# A nanobody against a DUF4426 domain

A leucine on one of the target's strands lay beneath two neighbouring hydrophobic side chains of the nanobody's CDR2, in a site bordered by helices, loops and several charged residues. The target was a DUF4426 domain-containing protein from Xanthomonadaceae. All structures and binding changes described here were computed, and none was checked by measurement.

Target sequence: MEEATVRSGDVSIRASVVPTASLNPVVASRYGIQSGPGVVLLLVGVRQGEGMQETALPARITATATDLRGTRTRIELREIRTGELVDYAGTVRVTPPETLRFELEAEHAAGAPSGLSFSRDLYP

Starting nanobody: QVQLVETGGGLVQPGGSLRLSCTASGFNFDFSLVTWYRQAPGKQRELVAVIDDILFYQNYTDSVRGRFTISRDNTKNMVYLQMNSLKPEDTAVYYCNVDGSPSWGQGTQVTVSS

Predicted structure:
Amino acid sequence: MEEATVRSGDVSIRASVVPTASLNPVVASRYGIQSGPGVVLLLVGVRQGEGMQETALPARITATATDLRGTRTRIELREIRTGELVDYAGTVRVTPPETLRFELEAEHAAGAPSGLSFSRDLYP
Amino acid sequence: QVQLVETGGGLVQPGGSLRLSCTASGFNFDFSLVTWYRQAPGKQRELVAVIDDILFYQNYTDSVRGRFTISRDNTKNMVYLQMNSLKPEDTAVYYCNVDGSPSWGQGTQVTVSS
């Protein structure tokens, strides 16, 4: 799965959508998720800085997924920490094959809110 | 059960470089978060660097930032720690670990002394 990313000034948002069936149990346990058919993980990270100086930036993230029929679902995200890393994880049930458009907005202390929109085609 | 093997440690002088390698038995690193830790004698194990295959992210503890680089090669099922500009305070046993796993390898000794 390729990541989606956007950079605005010193801040970047990265997001990945991964079928939970592709995760080994160790990884699924880390995110506190129950793997299953038709369940995908949305993982989001907000970073400040570049290259070797890049650090995690805590944020309040609003996430929605919209299917091709226009049905919108809010994705509840849970904060996940590993040391000083801060990421945000949520799941969404899908019925593959399916295309979802994800819209993310991150509020953080480094400036104006940052937004990221992308689509993913999900296959069985 | 994940079993990890760390290699590449050794004795180097200050300012020198080493490259550590991490491999796993019966486990594929795809979609995993892999962390390097180190433990000096009489100290608690501390986080050094982390690499994430889902968000394509790397991070470092402040004391090694700019000197160490973590990387992965999924075609070889390998994770690396490139250590440059080594200092005596980097002396420790280095361990890799998959986040979420309770299993630890034996580690690899890094000794930096003149």
């Amino acid at each position: 799965m390729e990541e989606a990313t956007v950079r605005s000034g010193d801040v970047s948002i990265r997001a990945s959508v991964v079928p939970t069936a592709s995760l080994n149990p160790v990884v699924a346990s880390r995110y506190g998720i129950q793997s299953g058919p038709g369940v995908v993980l949305l993982l989001v990270g907000v970073r400040q800085g570049e290259g070797m100086q890049e650090t995690a930036l805590p944020a309040r993230i609003t996430a929605t997924a919209t299917d091709l029929r226009g049905t919108r679902t809010r994705i509840e995200l849970r904060e996940i920490r590993t040391g000083e890393l801060v990421d945000y994880a949520g799941t969404v049930r899908v019925t593959p094959p399916e295309t979802l458009r994800f819209e993310l907005e991150a509020e953080h202390a480094a400036g104006a809110p940052s937004g990221l929109s992308f689509s993913r085609d999900l296959y069985p | 059960q994940v079993q990890l093997v760390e290699t590449g440690g050794g004795l180097v002088q200050p300012g020198g470089s080493l490259r550590l390698s991490c491999t796993a038995s019966g486990f594929n690193f795809d979609f995993s978060l892999v962390t390097w830790y180190r433990q000096a004698p009489g100290k608690q194990r501390e986080l050094v660097a982390v690499i994430d295959d889902i968000l394509f992210y790397q991070n470092y503890t402040d004391s090694v930032r700019g000197r160490f680089t973590i990387s992965r090669d999924n075609t070889k099922n390998m994770v690396y720690l490139q250590m440059n500009s080594l200092k005596p305070e980097d002396t420790a046993v280095y361990y890799c670990n998959v986040d979420g796993s309770p299993s630890w390898g034996q580690g690899t000794q890094v000794t930096v002394s003149s």

Numbering runs sequentially along each chain and follows no antibody scheme. That central leucine was the target's Leu43. Each design was made from, and compared with, the best so far, called the baseline.

## CDR2 and the target's strands

In comparison to the baseline, the binder carrying L55A showed a large loss of predicted affinity. Leu55 had packed against the target's Arg14, Ala15, Leu43 and Asp87, and with alanine no reliable pose emerged. A methyl group was probably too small to cover that surface.

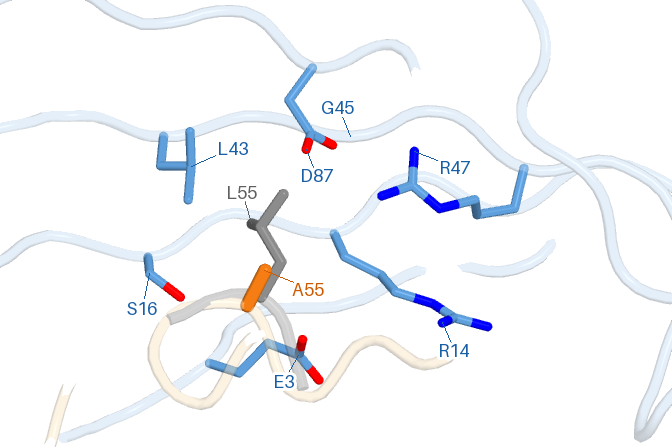
L55A, with the old side chain in gray, the new one in orange, and target residues including Arg14, Leu43 and Asp87 in blue. Throughout, dashed lines are the polar contacts of just the one model drawn; the text goes by what most predictions agree on, which may be fewer bonds.

Under I54M+Y57L, predicted affinity went down. Ile54 had made a backbone hydrogen bond to the target's Ser16 and packed on its Tyr31 and Leu43, while Tyr57 had rested on its Arg47 and Leu85. The design could not be placed with confidence, and neither mutation could be blamed alone.

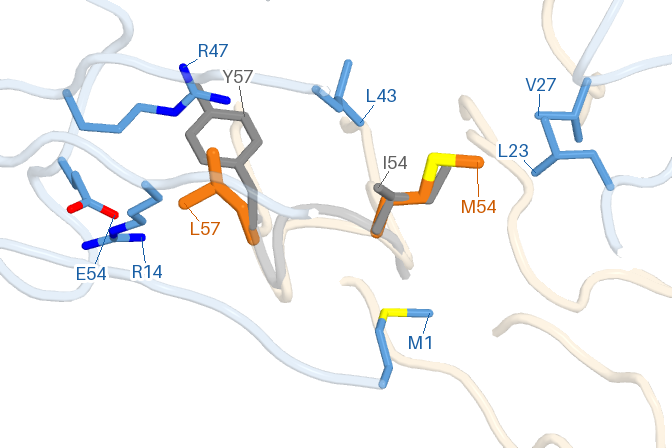
I54M+Y57L, with target residues including Leu43 and Arg47.

The D52I+Y57T variant was predicted to engage the target far less strongly than the baseline did. It removed the negative charge of Asp52 from beside the target's Asp87, but also took away the ring at 57. No convincing pose remained to separate the two effects.

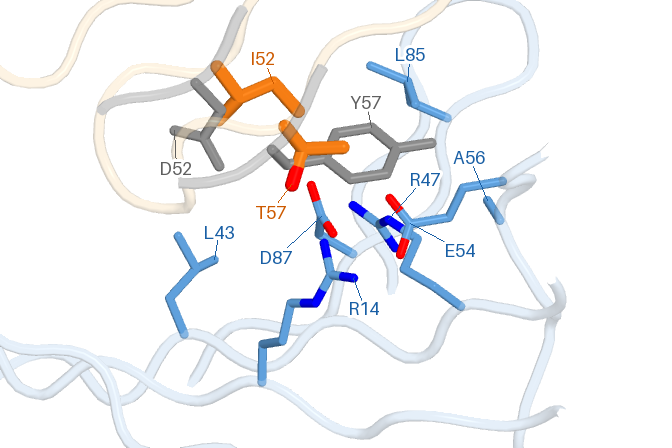
D52I+Y57T, with the target's Arg47, Leu85 and Asp87.

## CDR1 and the edges of the site

With L33E introduced, modelled affinity fell sharply. Leu33 had packed on the target's Arg30 and Thr82. Glutamate might have paired with that arginine, but the model found no dependable pose, suggesting that a charge suited this spot poorly.

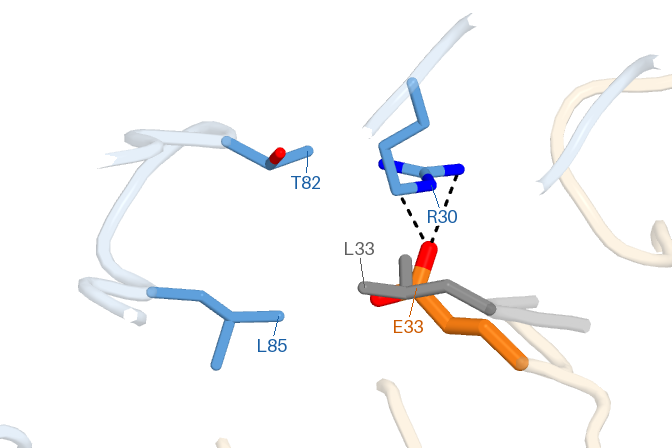
L33E, with the target's Arg30, Thr82 and Leu85.

Under Y57G, computed affinity barely moved, and the baseline was kept. Packing on the target's Arg47 and Leu85 gave way to a glancing contact with its Arg14. In the binder's framework, Tyr60 and Arg65 left the target's Met52, while Leu47 met its Thr82. This rearrangement may have compensated for the missing ring.

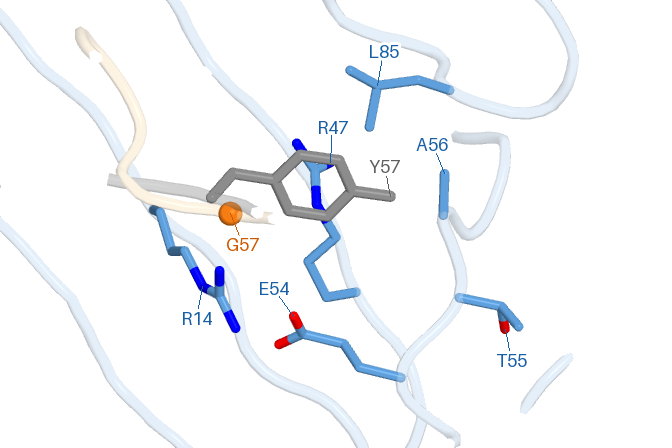
Y57G, with target residues including Arg14, Arg47 and Leu85.

F31Y+S32A likely gave a better binder, by prediction, and became the baseline. The binder's new Tyr31 kept the phenylalanine's packing on the target's Val18 and Leu23 but lost Ser22. Ala32, like the serine, only grazed the target's Val27. Further off, Tyr57 gained a hydrogen bond to the backbone of the target's Ala56. That bond may have helped, but the credit belonged to both mutations together.

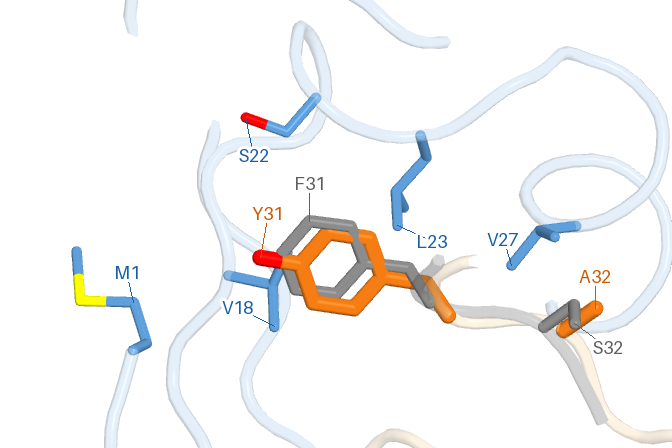
F31Y+S32A, with the target's Val18, Ser22, Leu23 and Val27.

Relative to this baseline, the binder carrying G100F showed a loss of predicted affinity. Gly100, in CDR3, had just brushed the target's Val26. The phenylalanine packed on the target's Thr82, and the binder's Asp99 lost its hydrogen bond to that threonine. The ring may have crowded this edge.

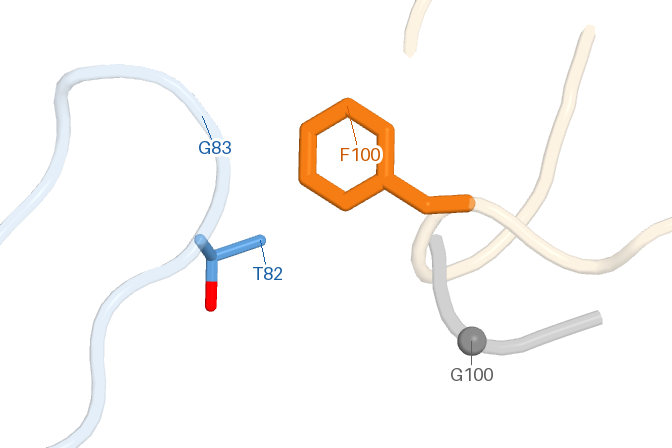
G100F, with the old binder laid onto the new pose and the target's Thr82 and Gly83 drawn.

## The CDR2 loop and the CDR3 rim

Under L55W, predicted affinity dropped steeply. Leu55 had been touching the target's Arg14, Ala15, Leu43, Val44 and Asp87, and tryptophan yielded no trustworthy pose. Taken with the alanine result, this suggested a space of limited size that still needed filling.

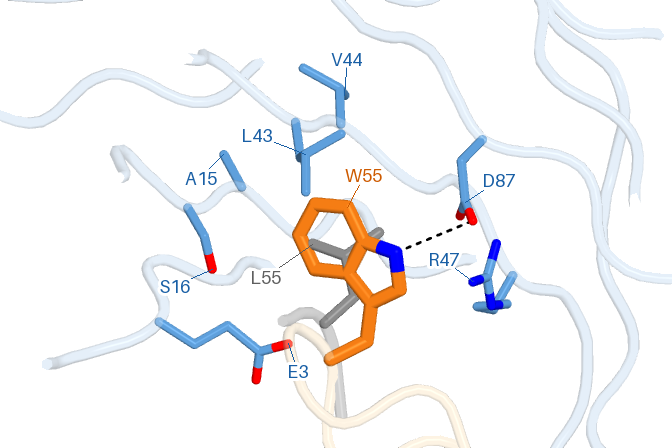
L55W, with target residues including Ala15, Leu43 and Val44.

The D52S variant was predicted to engage the target more strongly than the baseline did, and was carried forward. Serine made no steady contact, so the likely benefit was relief of repulsion from the target's Asp87. The earlier isoleucine had also removed the charge, but was bulkier and came with Y57T. Nearby contacts shifted too: Leu55 traded the target's Asp87 for Glu3, and Asn59 gained a hydrogen bond to its Glu84. Phe56 lost its packing on the target's Glu3 and its backbone bond to Arg14.

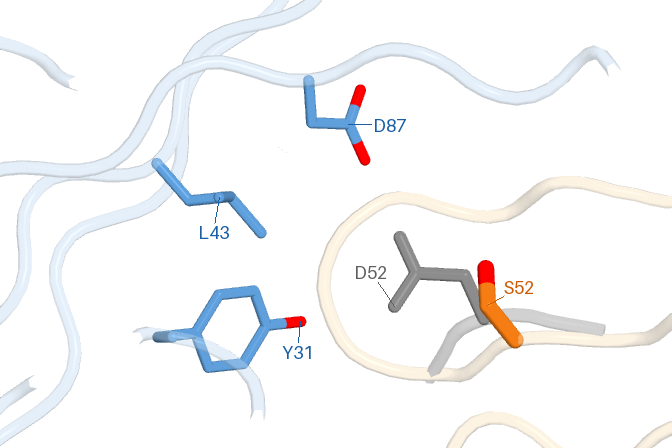
D52S, with the target's Tyr31, Leu43 and Asp87.

With I54L introduced, modelled affinity fell. Leucine still packed on the target's Tyr31 and Leu43 and also reached its Met1, but the backbone hydrogen bond to Ser16 disappeared. Isoleucine branches next to the backbone, unlike leucine or methionine, and may have held the loop in shape for that bond.

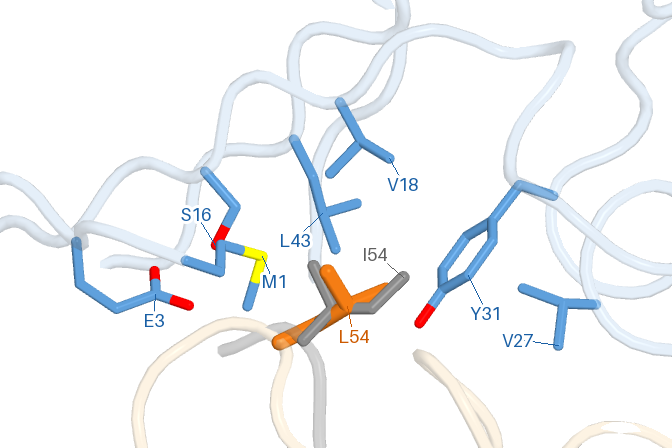
I54L, with target residues including Ser16, Tyr31 and Leu43.

Under S101L, computed affinity stayed about level, and the mutation was not kept. Leucine turned a faint contact with the target's Val26 into real packing, while Asp99 lost its hydrogen bond to the target's Thr82. The two effects may have cancelled.

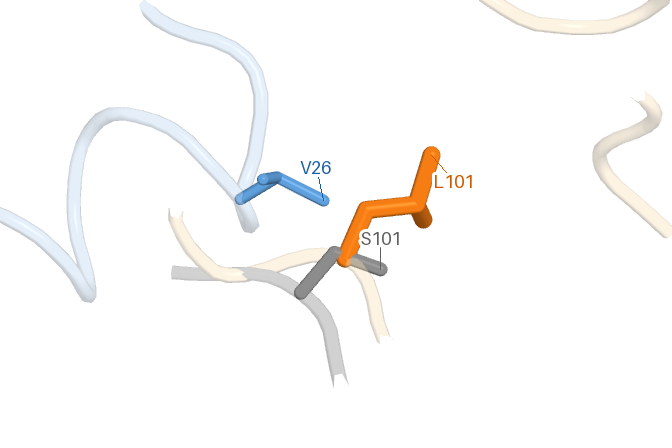
S101L, with the target's Val26.

L55G likely made a far poorer binder, according to the prediction. Glycine gave up the side chain that had packed on the target's Glu3, Arg14, Ala15, Leu43 and Val44, and no reliable pose was found. As with alanine, the space was presumably left unfilled.

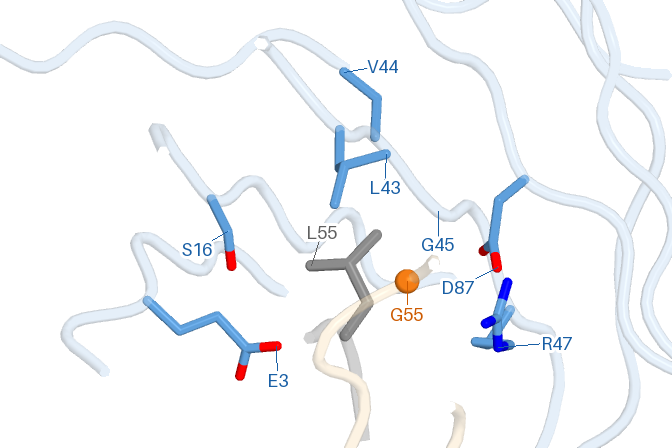
L55G, with target residues including Glu3, Leu43 and Val44.

In comparison to the current baseline, the binder carrying Y57G showed a large loss of predicted affinity. Tyr57 had been packing on the target's Arg47 and Leu85 and hydrogen bonding to the Leu85 backbone, and without it the pose became uncertain. The same mutation had been neutral before F31Y+S32A and D52S, so the ring's value seemed to depend on the surrounding sequence.

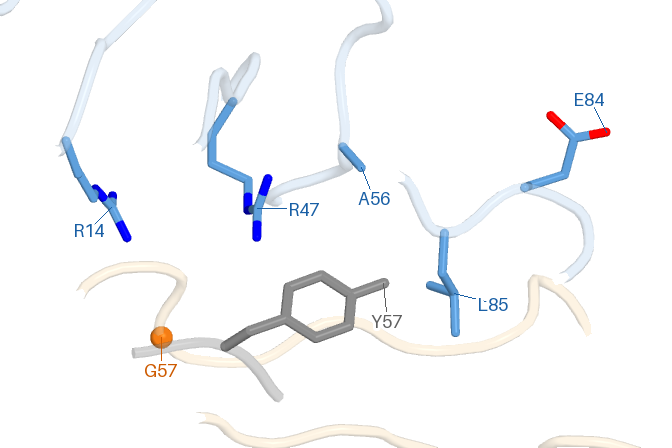
Y57G, with target residues including Arg47, Ala56 and Leu85.

## The Leu85 patch and the CDR2 tip

Under L33I, predicted affinity went up by a large margin, and this design became the baseline. Where leucine had touched the target's Arg30 and Thr82, isoleucine packed on its Tyr31, Thr82 and Leu85. Ile54 also reached the target's Met1, while Tyr57 added packing on its Thr55 and a hydrogen bond to the Ala56 backbone. Shifting the branch probably aimed the side chain at a more hydrophobic patch, consistent with glutamate's poor showing here.

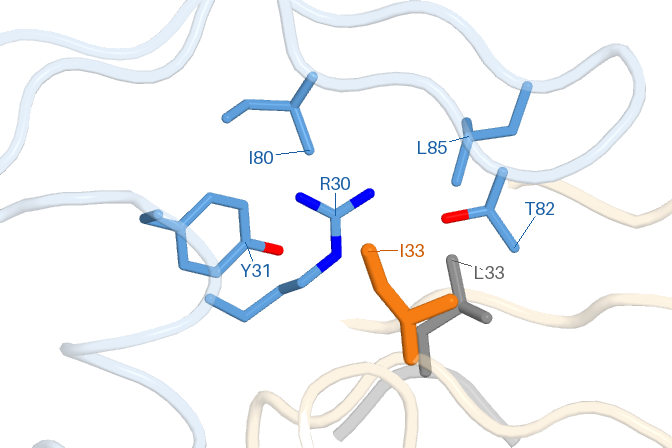
L33I, with target residues including Arg30, Tyr31, Thr82 and Leu85.

The L55I+F56V variant was predicted to engage the target about as strongly as the baseline did, and was set aside. Ile55 kept the target's Arg14, Leu43 and Val44 but lost Glu3 and Ala15. Phe56 had only skimmed the target's Glu3, Arg14 and Arg47, whereas Val56 made a backbone hydrogen bond to Glu3. A loss at one position could have masked a gain at the other.

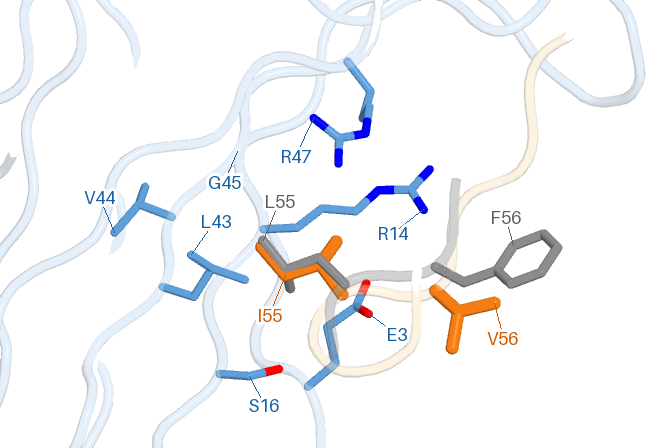
L55I+F56V, with target residues including Glu3, Arg14, Leu43 and Val44.

With L55G introduced into the Ile33 baseline, modelled affinity again fell sharply. Leucine's packing from the target's Glu3 across to Leu43 and Val44 was removed, and no credible pose survived. The improved fit at 33 apparently could not replace it.

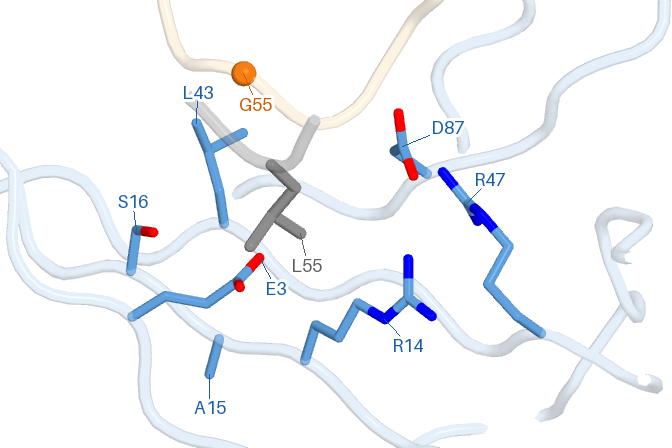
L55G, with target residues including Glu3, Arg14, Ala15 and Leu43.

Under F56V alone, computed affinity moved upward, and the mutation was kept. In place of the ring's marginal contacts, Val56 made backbone hydrogen bonds to both Glu3 and Arg14 of the target, and Tyr57 gained packing on its Glu54. The smaller, strand-favoring valine may have let the backbone settle closer. This also implied that L55I had offset the benefit in the double mutant.

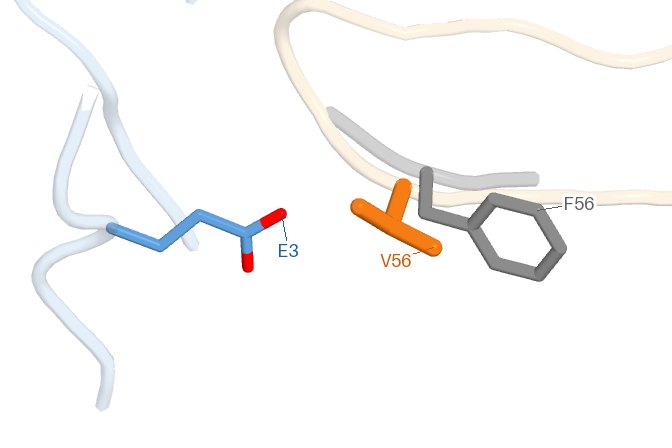
F56V, with the target's Glu3.

## The interface as a whole

The best design carried F31Y+S32A+L33I+D52S+F56V. It was predicted to bind far better than the starting nanobody, with a confidently modelled interface.

Final nanobody: QVQLVETGGGLVQPGGSLRLSCTASGFNFDYAIVTWYRQAPGKQRELVAVISDILVYQNYTDSVRGRFTISRDNTKNMVYLQMNSLKPEDTAVYYCNVDGSPSWGQGTQVTVSS

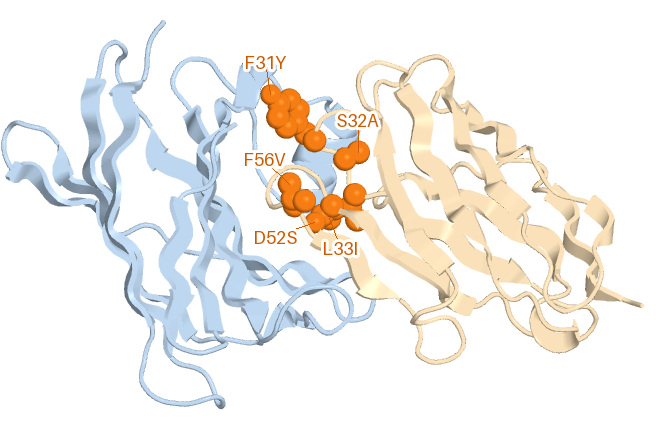
The final complex, with the target in pale blue, the binder in pale orange, and side chains that differ from the start as orange spheres.

The predictions favored an interface built on CDR2. Leu55 supplied a medium-sized aliphatic side chain over the target's Leu43 and Val44. Ile54 combined packing with a backbone bond to the target's Ser16, Val56 allowed backbone bonds to its Glu3 and Arg14, and Tyr57 covered its Arg47 and Leu85, a role that mattered in the later background. Position 52 did best small and uncharged beside the target's Asp87.

In CDR1, the predictions favored isoleucine at 33 against the target's Tyr31 and Leu85, and tyrosine at 31 together with alanine at 32. In CDR3, Asp99 formed a salt bridge with the target's Arg30, though it was never mutated. They argued against acidic residues at 33 or 52, tiny or very large side chains at 55, leucine at 54 and a bulky ring at 100.